# Fitting an antibody to a mixed surface on toxin YoeB

The site on the bacterial toxin YoeB mixed greasy side chains with charged ones across strands, loops and a helix. An antibody Fv had to cover the nonpolar patches without stripping water from charges it could not pair. All structures and binding outcomes here were computed, and none was measured.

Target sequence: MKISFLEDGWHDYLYWQTQDKKTLKRINQIIKDIQRNPFDGIGKPEPLKFDLSGLWSRRINQEHRLIYQVLDNEIIIIQCRYHY

Starting binder: VH: QVQLQQSDAELVKPGASVKISCKASGYTFKYDLAHWAKQKPEQGLEWIGYIFTFRGTAKYNEKFKGKATLTADKSSSTAYMQLNSLTSEDSAVYFCKRTLSPHWGQGTTLTVSS VL: DIQMTQSPASLSVSVGETVTITCRASENVQKILAWYQQKQGKSPQLLVYAASYLADGVPSRFSGSGSGTQYSLKINSLQSEDFGSYYCQHGKGTPYTFGGGTRLEIK

The two are predicted to dock like this:
Amino acid sequence: MKISFLEDGWHDYLYWQTQDKKTLKRINQIIKDIQRNPFDGIGKPEPLKFDLSGLWSRRINQEHRLIYQVLDNEIIIIQCRYHY
Amino acid sequence: QVQLQQSDAELVKPGASVKISCKASGYTFKYDLAHWAKQKPEQGLEWIGYIFTFRGTAKYNEKFKGKATLTADKSSSTAYMQLNSLTSEDSAVYFCKRTLSPHWGQGTTLTVSS
Amino acid sequence: DIQMTQSPASLSVSVGETVTITCRASENVQKILAWYQQKQGKSPQLLVYAASYLADGVPSRFSGSGSGTQYSLKINSLQSEDFGSYYCQHGKGTPYTFGGGTRLEIK
């Protein structure tokens, strides 16, 4: 399973790397769990409204969500800071 | 509210090509997928493929490889489907659907007649 | 490819009855399944996404359920505006195949 960061997701990831390593650790656990099962697991996976298959969220904490797109053999990290 | 507007009905001769458009308005999500489906008269729905508009990369149902070509123009929020080497089997209504839209486009009727 | 077997193919029922339409997938689709309603001459309209989430504006008499390979759409207290065709579609991986459809006719 390929993991890709789009520009916004990568920018958010680097933010956590310098600002809050506890939050970064949580994000890494979520990404690993997404690779295991994109549709079920930690962080209360939820489909974003009206999406058939591909656009999902996981809860990082009360303030922040990880938004990702599920494609055939690829998970695309769209953002991992702020609330969608 | 997202609105999807497809191009007008087409009447074409066998062997020709056609390009159907699907424009989204009121839509701000830049990482969308544009899906296409086919429905022949009085028949069910058949998934053709999608295009990931941000990258311009497409995935196709094997049945439509070589028949359909999906492209997108991010600046106008418009997805396109080109159908080649048309035959009467391509006569159908074609629908588009975009990510985060609860609504399909209104459909584009294609009639291939000799 | 994942095949979607939808049943029944057609159904004739009276207003006020409860209807259940089923889709069986040839392999586990992990609840990545949508239901659509299509009125004659119109485009499909989303009813349910992710097996059980009701789309905005859809009456609460509609509900979706299921997991694995077995999924259902239930319509309680059928209304005259509910006639038309119904389709399931999985989104587990390409191709995103549709079920064969169910034509719902009101007696």

Numbering runs sequentially along each chain. Binder residues are marked VH or VL, and all others belong to YoeB. Each design was compared with the parent sequence, the best up to that point.

## VH K30A/VL T94Y

VH K30 formed a salt bridge with the toxin's D8, and VL T94 hydrogen-bonded to D72. The changes reduced predicted binding and were dropped. The binder shifted, VH A30 met Y82, and VL Y94 found no lasting partner. Losing polar anchors at both acids probably loosened the fit.

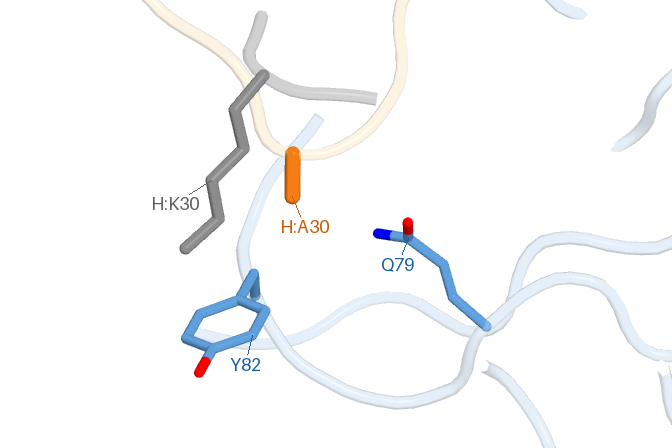
VH K30A near Q79 and Y82, with the old binder overlaid on the new pose, the old side chain gray, the new orange and target residues blue. Throughout, dashed lines are the polar contacts of just the one model drawn; the description keeps to bonds found in a majority of the models.

## VH Y31D/VL G91R/VL T94S

VH Y31 lay against L6 and I78 and hydrogen-bonded to D8, VL G91 grazed L52 and S53, and VL T94 held D72. With these substitutions, the binder was predicted to bind far less strongly, and the parent sequence stayed. No reliable pose emerged, although an aspartate beside D8 could plausibly have been repelled.

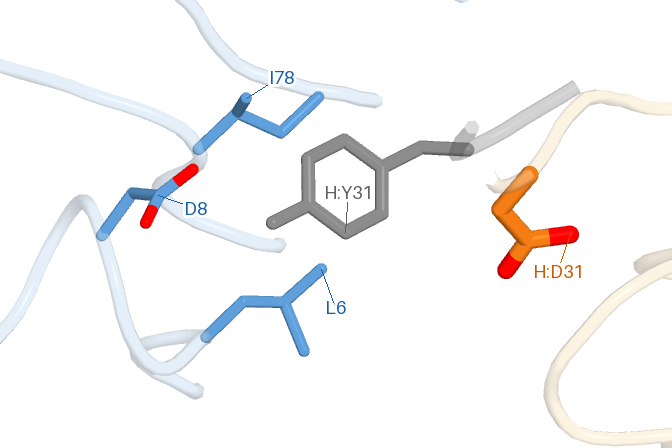
VH Y31D overlaid on the earlier pose, with L6, D8 and I78.

## VH F54Y/VL Y53I/VL D56Y

VH F54 rested on L6, VL Y53 on P47 and VL D56 on F50. The computed effect on binding was favorable, and this design became the parent sequence. VH Y54 kept an aromatic ring on L6, while neither new VL residue made steady contact. The contacts did not explain the gain.

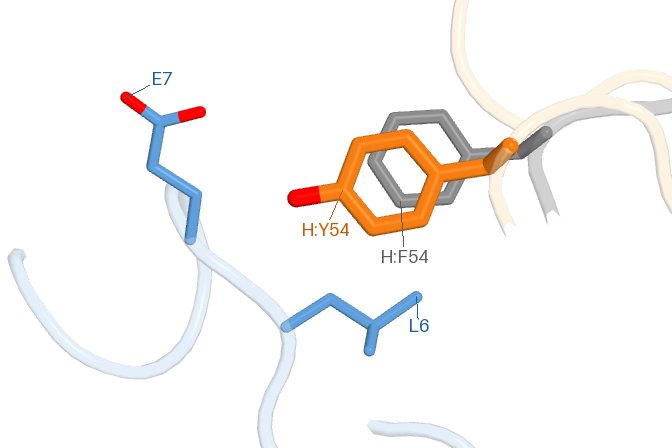
VH F54Y with L6 and E7.

## VH Y31H/VH L33T/VH P102M

VH Y31 engaged L6, D8 and I78, VH L33 covered L71, and VH P102 met F50. The changes sharply reduced predicted binding and were discarded. VH H31 retained the nonpolar contacts with L6 and I78 but lost the bonds to D8, VH T33 only brushed S53 and Q69, and VH M102 left F50. Polar and nonpolar losses probably added up.

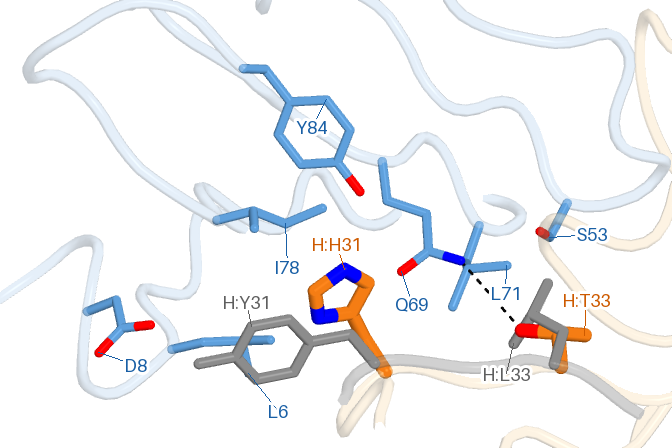
VH Y31H/VH L33T with L6, D8, S53, Q69, L71 and I78.

## VL I32V/VL Y56D

VL I32 sat against F39 and W56, while VL Y56 had no stable partner. The variant was predicted to bind more strongly and became the parent sequence. VL V32 kept both aromatic neighbors, the restored VL D56 approached K49, and VH Y31 gained a backbone hydrogen bond to Q69. A trimmer side chain or better charge matching may have helped.

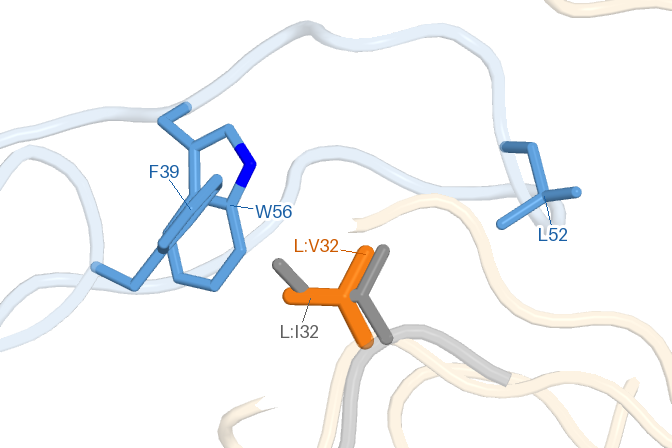
VL I32V with F39, L52 and W56.

## VH P102A/VL G91N

VH P102 lay on F50, and VL G91 skimmed L52. The modelled effect on binding was strongly unfavorable, so neither change was kept. VH A102 still reached F50, and VL N91 hydrogen-bonded to the L52 backbone, but VL Q89 lost L52 and VH L100 lost Y84. Filling the space left by glycine, or relaxing the proline's loop, may have displaced neighboring contacts.

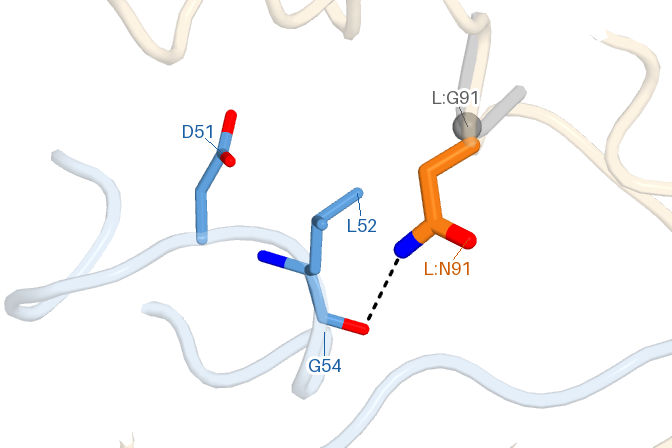
VL G91N with D51, L52 and G54.

## VH F52G/VH L100D

VH F52 covered I76, and VH L100 touched L55 and Y84. These changes greatly weakened predicted binding and were rejected. VH G52 made no steady contact, and VH D100 merely grazed F50. Removing a ring and exchanging leucine for a charge probably left the hydrophobic patches poorly covered.

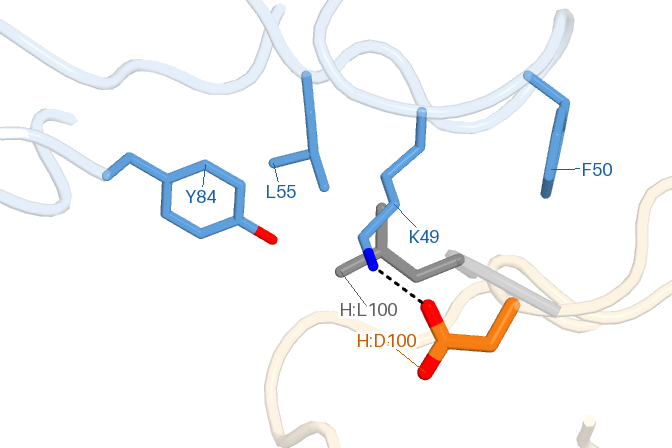
VH L100D with K49, F50, L55 and Y84.

## VH K30L/VL Y49F

VH K30 now paired with E7, and the framework residue VL Y49 leaned on K49. Bearing these substitutions, the binder was expected to bind much less strongly, and the parent sequence stood. VL F49 preserved its contact, whereas VH L30 had none. The lost salt bridge was the likelier cause, though the missing hydroxyl could also have mattered.

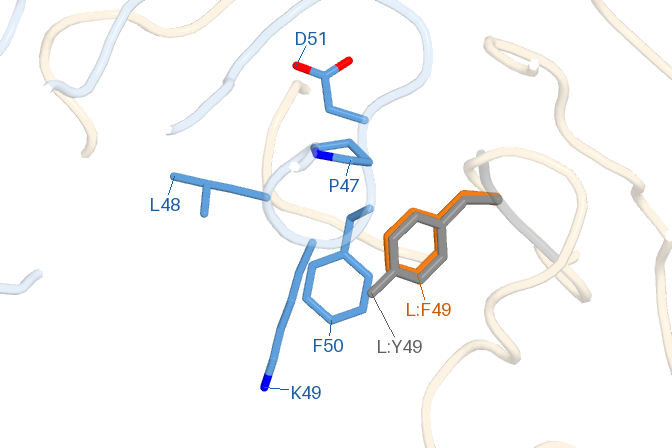
VL Y49F with P47, L48, K49, F50 and D51.

## VH L33N/VL T94R

VH L33 contacted Q69 and L71, and VL T94 gripped D72. The predicted effect on binding was very unfavorable, and the design was set aside. The binder adopted a different pose, with VH N33 hydrogen-bonded to H83 and VL R94 to Q79. Arginine did not pair with D72 despite its charge, suggesting that fit mattered more there.

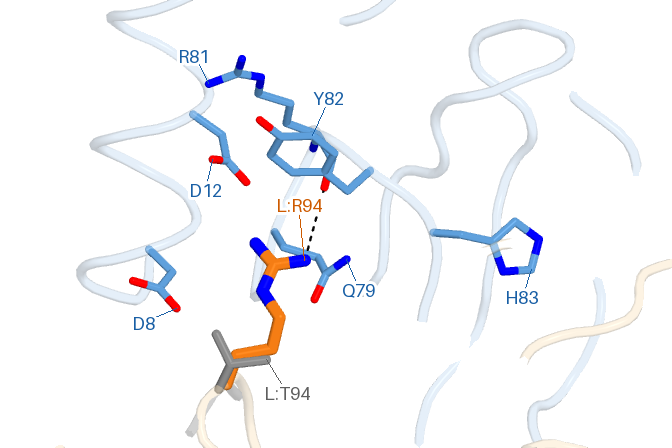
VL T94R near Q79, R81, Y82 and H83, with the old binder overlaid on the new pose.

## VH Y54K/VL T94D

VH Y54 rested on L6, and VL T94 bonded to D72 through both backbone and side chain. The changes cut predicted binding steeply and were not retained. The pose shifted, and neither new residue held the target. Lysine was presumably a poor cover for L6, and aspartate a repulsive neighbor for D72.

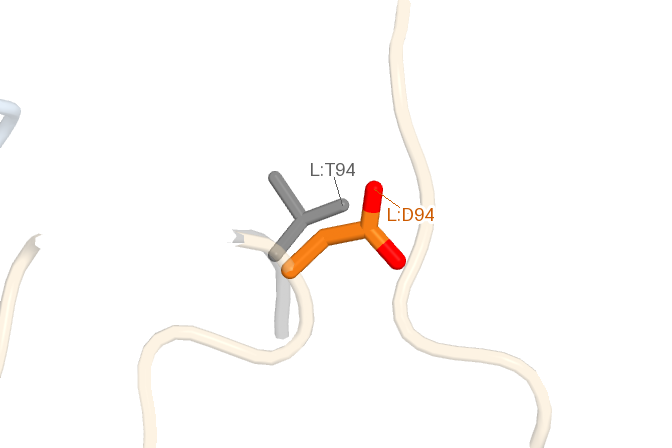
VL T94D, with the old binder overlaid on the new pose and no target residue near enough to draw.

## VH Y31N/VL A50K

VH Y31 touched L6 and I78 and hydrogen-bonded to D8 and Q69, while VL A50 abutted P47. This variant was predicted to bind far more weakly and was dropped. Both new residues lacked steady contacts. Asparagine probably could not match tyrosine's reach and surface, and lysine may have been too long to settle against P47.

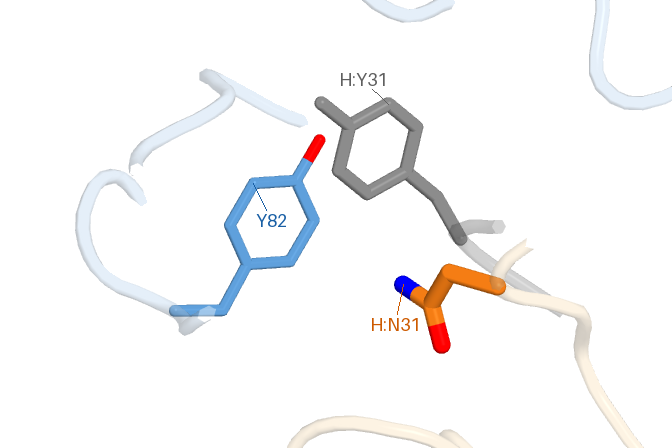
VH Y31N near Y82, with the old binder overlaid on the new pose.

## VL G91F/VL Y96G

VL G91 and VL Y96 both lightly touched L52. The computed effect on binding was strongly unfavorable, leaving the parent sequence in place. VL F91 packed against L52 and S53, but VL G96 made no lasting contact, and VH contacts rearranged, with VH K30 losing E7. Relocating the ring apparently disturbed the wider interface.

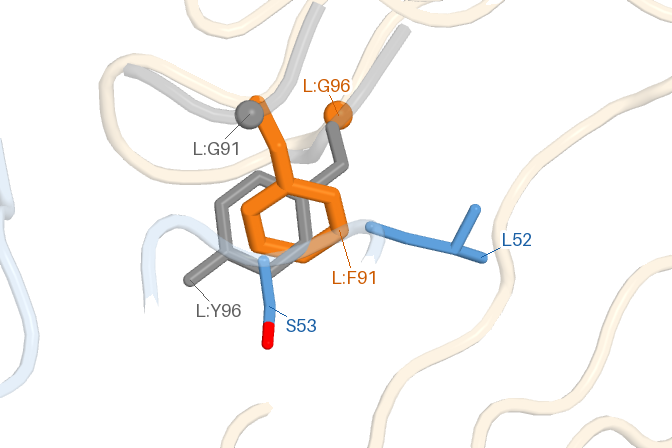
VL G91F/VL Y96G with L52 and S53, the old binder overlaid on the new pose.

## VH L100P/VL G93A

VH L100 met L55 and Y84, and VL G93 brushed D72. The changes reduced predicted binding and were discarded. VH P100 touched D51 and L55 but not Y84, VL A93 remained marginal, and VH K30 lost its salt bridge. Proline may have preserved only part of leucine's nonpolar coverage.

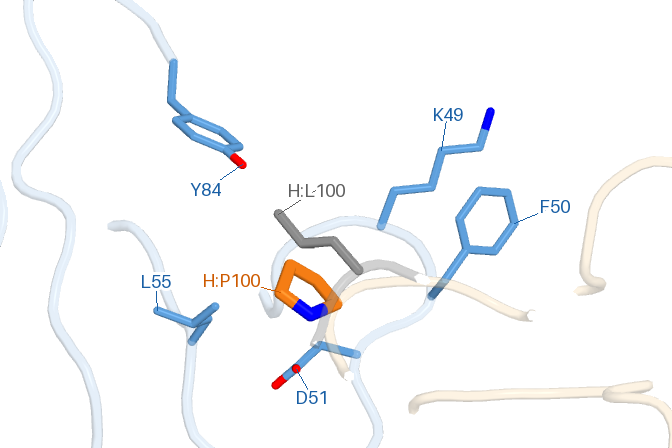
VH L100P with K49, F50, D51, L55 and Y84.

## VL I53Y/VL G93K

VL I53 had no steady partner, and VL G93 lay at the edge of D72. With these changes, the binder was predicted to bind more strongly, and they were carried forward. The restored VL Y53 packed against P47, and VL A55 regained F50. VL K93 only grazed D72, so ring packing offered the clearer explanation, though electrostatic attraction may have contributed.

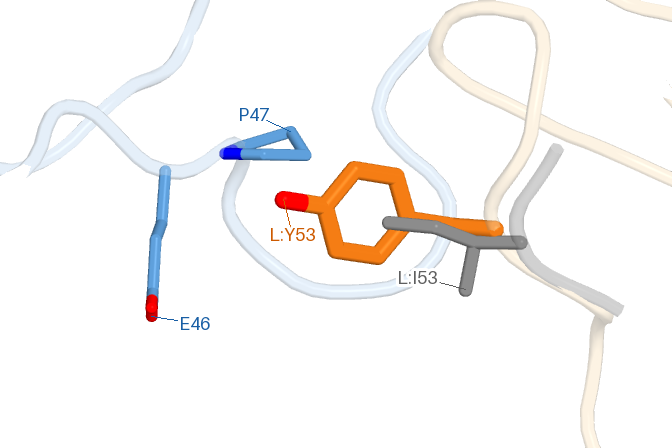
VL I53Y with E46 and P47.

## VL V32L/VL T94N

VL V32 nestled against F39 and S53, and VL T94 held D72. The modelled effect on binding was very unfavorable, and the parent sequence was kept. VL L32 reached F39 and W56, but VL Q30 lost N37 and VL K92 lost F39, while VL N94 made only glancing contact with D72. Crowding by leucine and the loss of threonine's hydrogen bonds were both plausible causes.

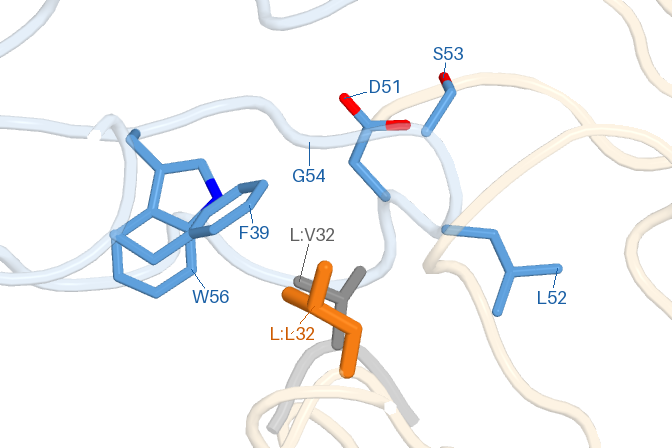
VL V32L with F39, L52, S53 and W56.

## What the target asked of a binder

The best design came from VL I53Y/VL G93K. It differed from the start by VH F54Y/VL I32V/VL G93K, and was predicted to bind far more strongly, with a confidently modelled interface.

Final binder: VH: QVQLQQSDAELVKPGASVKISCKASGYTFKYDLAHWAKQKPEQGLEWIGYIFTYRGTAKYNEKFKGKATLTADKSSSTAYMQLNSLTSEDSAVYFCKRTLSPHWGQGTTLTVSS VL: DIQMTQSPASLSVSVGETVTITCRASENVQKVLAWYQQKQGKSPQLLVYAASYLADGVPSRFSGSGSGTQYSLKINSLQSEDFGSYYCQHGKKTPYTFGGGTRLEIK

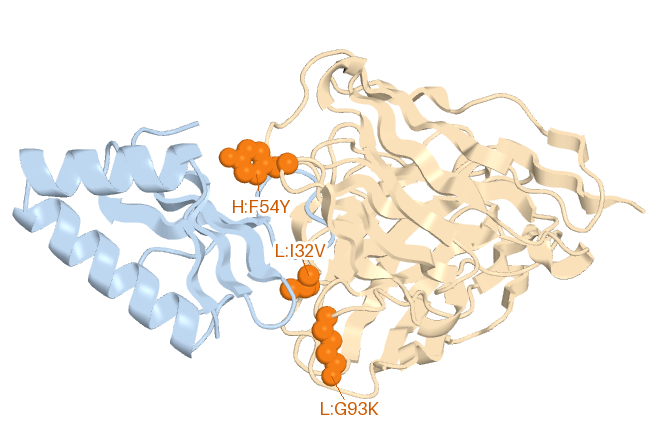
The final complex, with YoeB pale blue, the binder pale orange and side chains differing from the start as orange spheres.

Because changes always came in groups, every preference at a single position remained an inference. The predictions favored nonpolar cover for the toxin's hydrophobic patches: aromatic rings at VH 31, 52 and 54 over L6, I76 and I78, leucine at VH 100 over L55, and proline at VH 102 against F50. They also favored leucine at VH 33, tyrosines at VL 49 and 53 around P47, and a compact valine at VL 32 beside F39.

The acidic residues were best met by lysine at VH 30 for E7 and D8, tyrosine at VH 31 for D8, and threonine at VL 94 for D72. Salt bridges from VH R55 to E74, VH K59 to D72 and VL D56 to K49 completed the modelled interface.

The predictions argued against replacing VH Y31 or VL T94, adding any of the tested side chains at VL G91, or trading nonpolar cover for charged or small polar groups. A new contact was of little apparent value when established ones were lost with it.